User: The target is diaminopimelate epimerase from Bacillaceae, possibly just one domain of it: MSEDYAFRFHIKDSYPIDKPETKEAVVFTKIKTKAGDILFEGDVRVHVTSIGIFPVVKDIASAVSNKSLRQLLTAEVKRYVRPHRNFL

The starting design is a 91-residue minibinder: LLRFEDLSEDELTRRVSRLIRELAAAIARQQQQQQGQRLLQLLLEGRALVLFFRRRSPDGRYEYYYYYYFYYDPRTGRLVVDMDVRIRRLQ

In silico complex, binder last:
């Protein structure tokens, strides 16, 4: 059984927030199965700091309920945002 | 279409980061100095630059296909980096 997924991301906006050295990136996120079913389409906020990139846990949890898919979404949105860190 | 295969995560990050810097700088120069470059001109005409990256997970069980689309949004005057990743289980 294949558990193939496709994620689509782009940054819609970013801005500093009331935390030291932290920017919030608003990431459009679309999640599809191999069959083309849309599991989620919406925004996931990602906090970009000097020590790391932290997707907002509440937004991840709202996007998908499956634990393994949440872990995958978390990993992939971090990977997408990482090269943008110095340009937000 | 530019293709990069069997990249590490760090190499993917470095290449994408470099391209973001170069394109964002070119767009800023165009807006400020109104000079054109061939790549920037294609973006302003509504064409997208497409990059493809392929990597495997360290344990070899998954393959990842990344398609990055770089295009200019005339409504905002900003570079858009749109990424589509497909994850395939091997075996």

Where do they meet?

Advisor: The binder's fourth strand pairs with the target's backbone at Tyr5, Phe7 and Phe9. Its first helix lies against target Arg79, Arg82, Pro83, His84 and Phe87, and its third strand reaches target Glu76 and Arg79. The structures are all modeled, so every effect on binding is a prediction. Each candidate is compared with the template, the best design so far.

User: What does the binder mutation A25D do?

Advisor: The ranking barely moves, so the template stays. Neither side chain at this first-helix position keeps contact with the target, though binder Ser17 gains a hydrogen bond to the backbone of target Pro83.

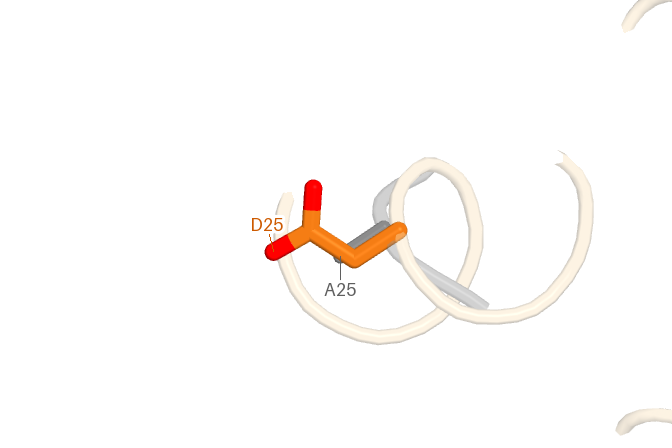
A25D has no target residue close enough to draw; close-ups show old side chains in gray, new ones in orange and target residues in blue. Here and below, any dashes link polar atoms that lie close in one sampled model; the text follows the consensus of the predictions, so the two can differ.

User: And E22I, on the same helix?

Advisor: It ranks higher and becomes the template. Neither glutamate nor isoleucine holds a target contact. Binder Ser17 forms the same hydrogen bond as in the previous candidate, where it brought no benefit, so the contacts leave this gain unexplained.

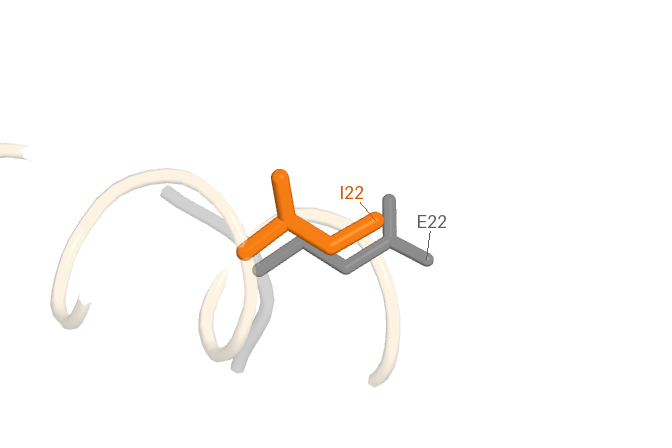
E22I, with no target residue in range.

User: What about T13D, S17A, G36Q and R38Q together?

Advisor: This candidate ranks lower, with no reliable placement on the target. In the template, binder Thr13 and Ser17 rest on target Pro83, while the other two sites, on the second helix, make no lasting contact. Alanine cannot keep serine's hydrogen bond, which may matter, but no mutation is isolated.

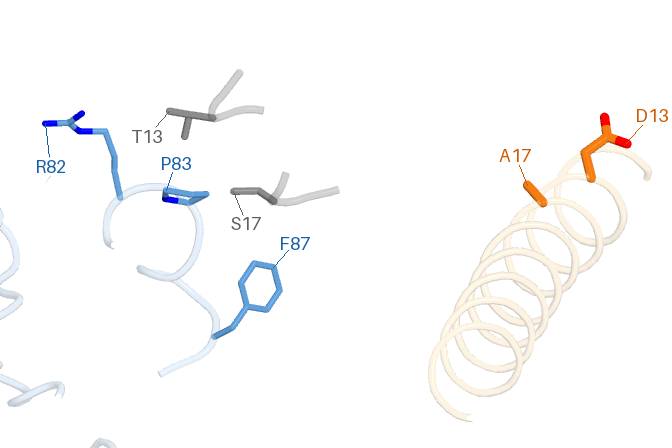
T13D and S17A, overlaid on the template's pose, beside target Arg82, Pro83 and Phe87.

User: How do R21F and I87Y fare?

Advisor: They rank lower. Binder Phe21 touches target Phe87, as the arginine did. On the fourth strand, binder Tyr87 gains a hydrogen bond to target Glu76 but loses the backbone pairing with target Tyr5. A loosened strand could be the cost, though either mutation may be responsible.

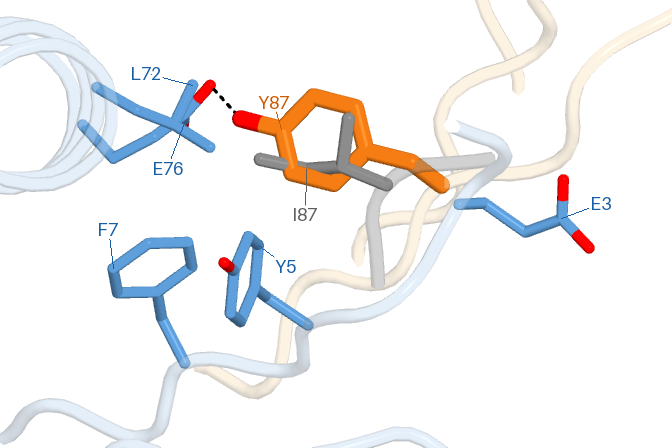
I87Y among target Glu3, Tyr5, Phe7, Leu72 and Glu76.

User: And I20T with R78Y?

Advisor: The pair ranks lower, and its binding pose is uncertain. In the template, binder Ile20 sits against target His84 and Phe87, whereas binder Arg78 only grazes target Asp13. Putting a smaller, polar threonine against those rings is the likelier cause.

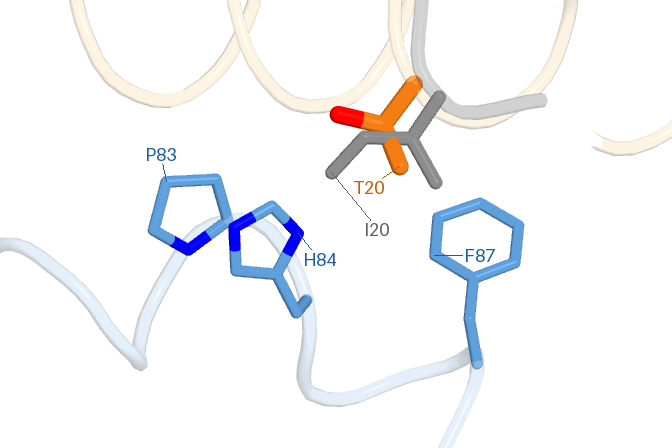
I20T near target Pro83, His84 and Phe87.

User: What happens with R88Y?

Advisor: The ranking is essentially unchanged. Binder Arg88, near the fourth strand's end, lies against target Asp4, while tyrosine only brushes target Ser2 to Asp4. Binder Leu12 and Tyr66 gain contacts with target Arg79, for no net benefit.

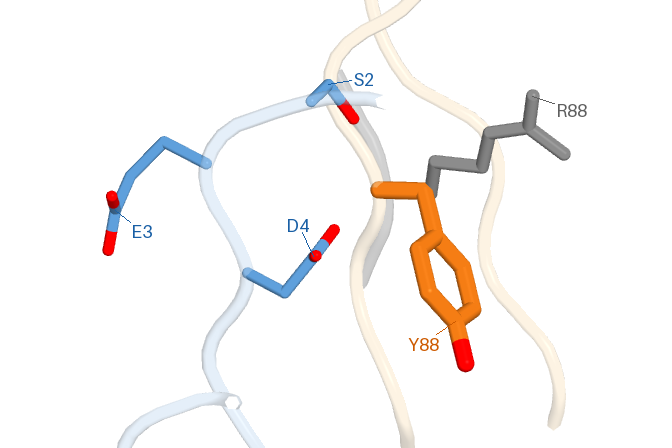
R88Y alongside target Ser2, Glu3 and Asp4.

User: And E9L, on the first helix?

Advisor: It ranks level with the template. Binder Glu9 forms salt bridges with target Arg79 and Arg82; leucine gives up both but still touches Arg79. The bridges seem dispensable, or are offset by a new one between binder Arg55 and target Glu76.

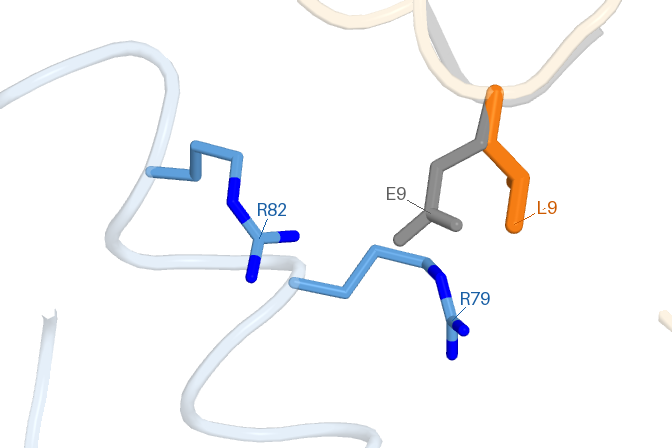
E9L facing target Arg79 and Arg82.

User: What does I20Q do?

Advisor: It ranks lower, with no dependable pose. This single mutation replaces the binder isoleucine lying against target His84 and Phe87. Along with the threonine candidate, it suggests that this patch prefers a nonpolar partner.

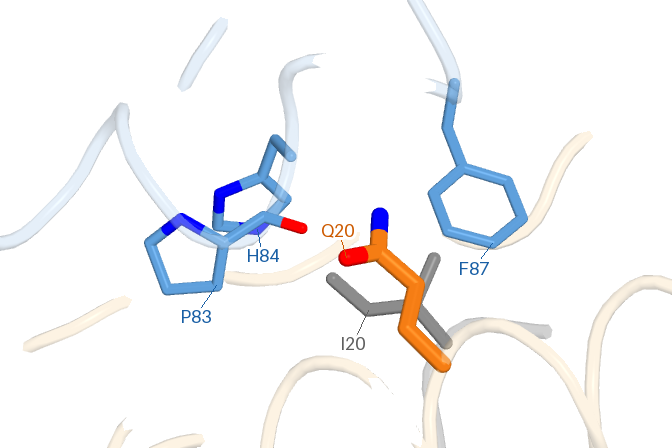
I20Q near target Pro83, His84 and Phe87.

User: What about A25D combined with D82I?

Advisor: Together they rank higher, and both enter the template. Binder Asp25 still has no steady contact. On the fourth strand, binder Ile82 gives up aspartate's salt bridge with target Arg8 but stays against Arg8 and His10. Binder Tyr66 also gains a hydrogen bond to target Arg79. Since A25D alone was neutral earlier, D82I probably drives the gain, perhaps because a beta-branched residue suits a strand.

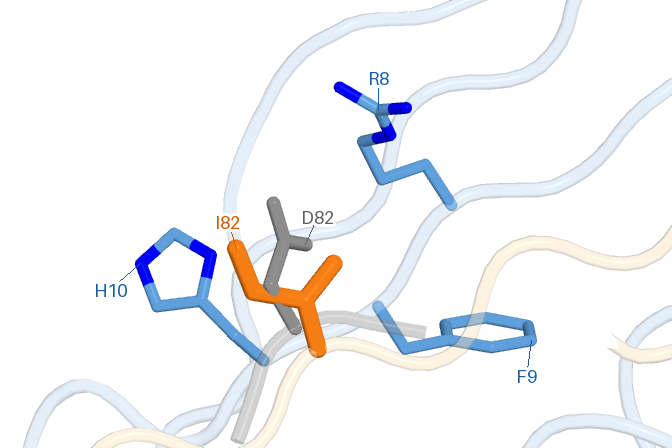
D82I across from target Arg8, Phe9 and His10.

User: And L2I, Q31Y, Q35E and V50T?

Advisor: The set ranks higher and is carried forward. These binder sites lie in the first strand, a loop, the second helix and the second strand. None holds a target contact before or after, so the interface offers no explanation.

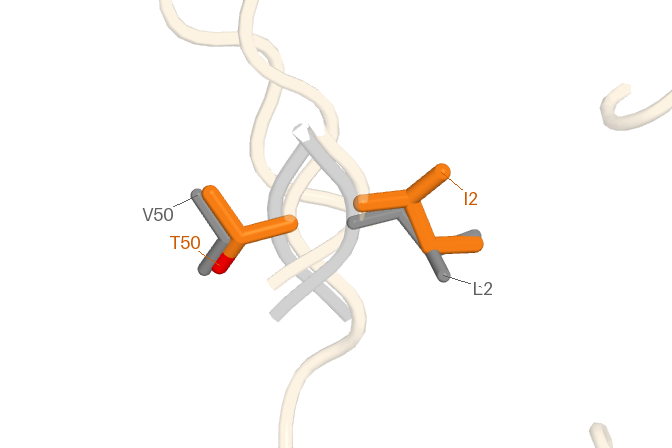
L2I and V50T, with no target residue close enough to show.

User: How does I87A compare?

Advisor: It ranks about the same, and the template stands. Binder Ile87 pairs with the backbone of target Tyr5 and leans on target Phe7 and Leu72, while alanine just skims Tyr5. Those contacts apparently contribute little.

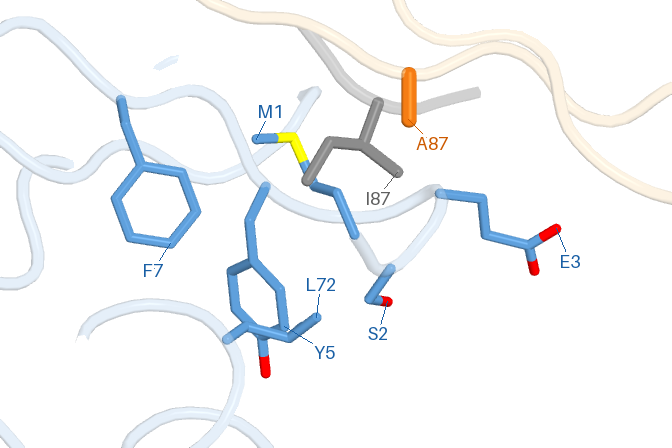
I87A near target Met1, Ser2, Glu3, Tyr5, Phe7 and Leu72.

User: What about Y68W, on the third strand?

Advisor: Tryptophan ranks higher and joins the template. Binder Tyr68 hardly reaches target Arg79, but Trp68 settles against target Tyr80 and Pro83. The larger ring plausibly covers nonpolar surface that tyrosine leaves open.

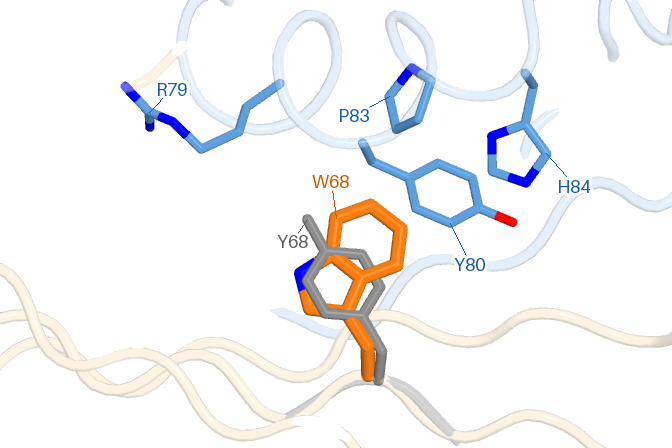
Y68W beside target Arg79, Tyr80, Pro83 and His84.

User: And A48R with Y66W?

Advisor: This pair ranks higher, giving a new template. Binder position 48, in a loop, stays clear of the target. Binder Trp66 keeps tyrosine's hydrogen bond to target Glu76 and still lies along target Arg79, though it no longer hydrogen-bonds to it. Binder Arg88 also comes against target Asp4. A broad ring may suit the arginine, but the credit cannot be divided between the mutations.

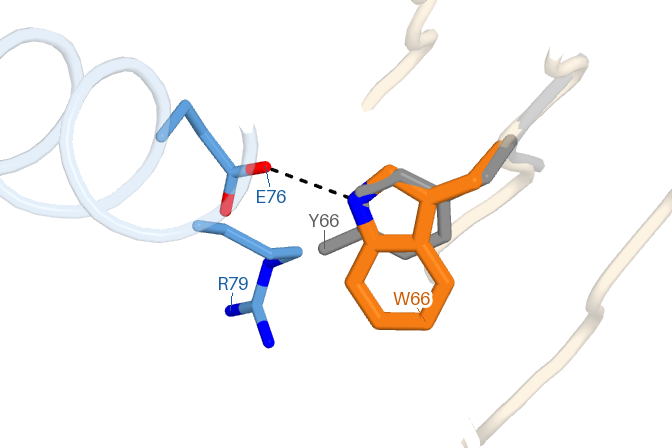
Y66W next to target Glu76 and Arg79.

User: What does R86I do?

Advisor: It makes no real difference to the ranking. On the binder's fourth strand, arginine and isoleucine both make only glancing contact with target Tyr5 and Ala6, so there seems little to gain or lose.

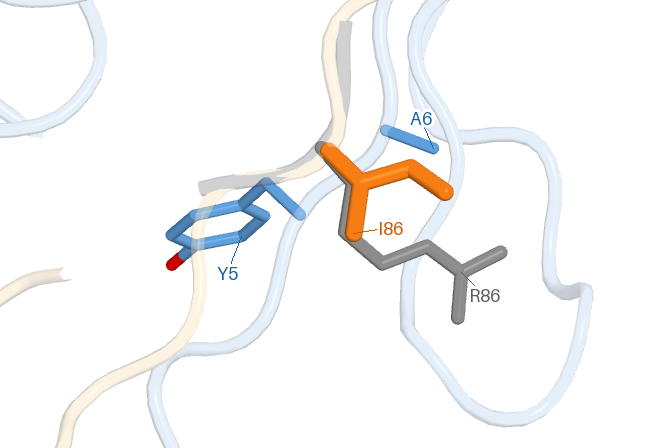
R86I opposite target Tyr5 and Ala6.

User: And T76E?

Advisor: The ranking holds steady, and the template is kept. This binder loop position has no persistent target contact as either threonine or glutamate.

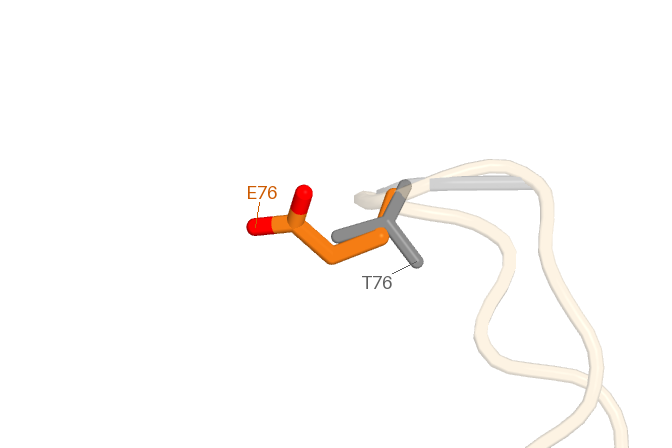
T76E, with no target residue near enough to appear.

User: How about I20V, V81L, I82V and D84N?

Advisor: That candidate ranks far lower. Binder Val20 loses isoleucine's contacts with target Pro83, His84 and Phe87, and binder Thr13 and Ser17 let go of Pro83. On the fourth strand, Leu81 and Val82 keep their predecessors' contacts, but Asn84 loses a salt bridge with target Arg8. A weakened helix contact fits the other results at position 20, although all four mutations are confounded.

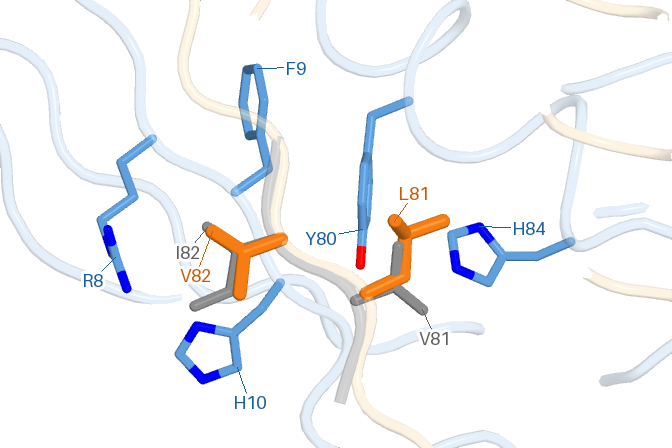
V81L and I82V with target Arg8, Phe9, His10, Tyr80 and His84.

User: And R18E with I87L?

Advisor: They rank much lower, and the binder has no trustworthy pose. In the template, binder Arg18 holds no target contact, while binder Ile87 meets target Tyr5, Phe7, Leu72 and Glu76. Since alanine is tolerated at 87, lost packing alone is an unlikely reason. Leucine's shape or the first helix's charge reversal could be at fault.

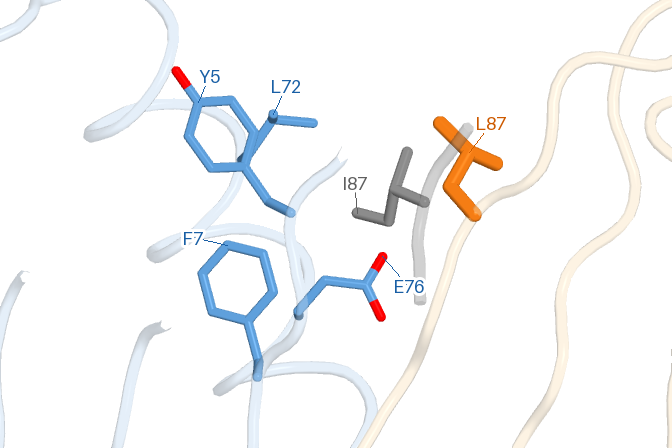
I87L, superimposed on the template's pose, near target Tyr5, Phe7, Leu72 and Glu76.

User: What about L19F and Y64I?

Advisor: These rank far lower, with no convincing docked position. In the template, binder Leu19 has no steady target contact, and binder Tyr64, on the third strand, only skims target Glu76. The contacts do not account for the drop; a disturbed binder fold is one possibility.

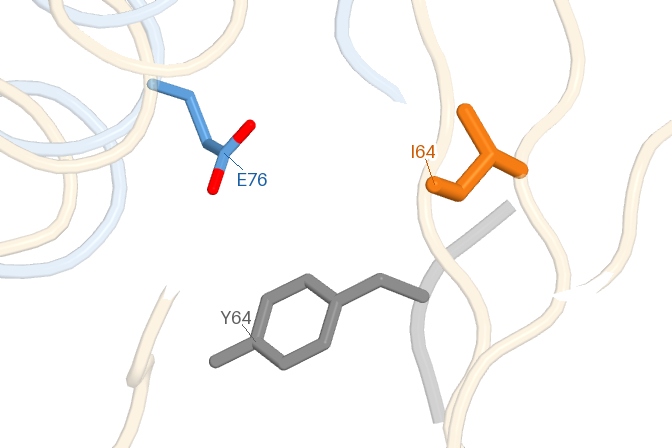
Y64I, placed on the template's pose, beside target Glu76.

User: Which design comes out best overall?

Advisor: It is the template carrying L2I, E22I, A25D, Q31Y, Q35E, A48R, V50T, Y66W, Y68W and D82I. It ranks far higher than the start, and its interface is confidently predicted.

Its sequence is: LIRFEDLSEDELTRRVSRLIRILADAIARQYQQQEGQRLLQLLLEGRRLTLFFRRRSPDGRYEYYWYWYFYYDPRTGRLVVIMDVRIRRLQ

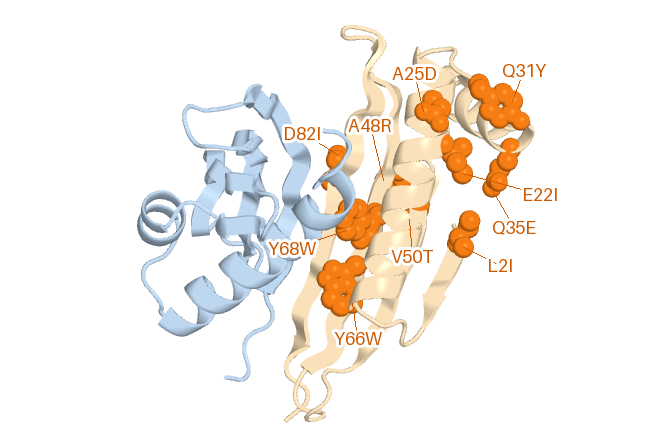
The whole final complex, with the target in pale blue, the binder in pale orange and side chains that differ from the start as orange spheres.

User: So what does this target want from a binder?

Advisor: The predictions favor a strand paired with the target's Phe7 and Phe9 backbone, here through binder Val85 and Met83. Across from target Arg8, they favor isoleucine over aspartate at binder position 82, with binder Asp84 supplying a salt bridge.

Against target Pro83, His84 and Phe87, they favor a full-sized nonpolar side chain like binder Ile20, with Thr13 and Ser17 also resting on the proline. Large aromatics suit the neighboring surface: most clearly binder Trp68 on target Tyr80 and Pro83, and possibly binder Trp66 at target Glu76 and Arg79.

Binder positions 9, 86 and 88 tolerate the substitutions tried, and 87 accepts alanine, though tyrosine and leucine there appear only in lower-ranking pairs. Avoid polar residues at binder position 20, and probably smaller ones too. Take care away from the interface as well, since mutations there can also shift predicted binding.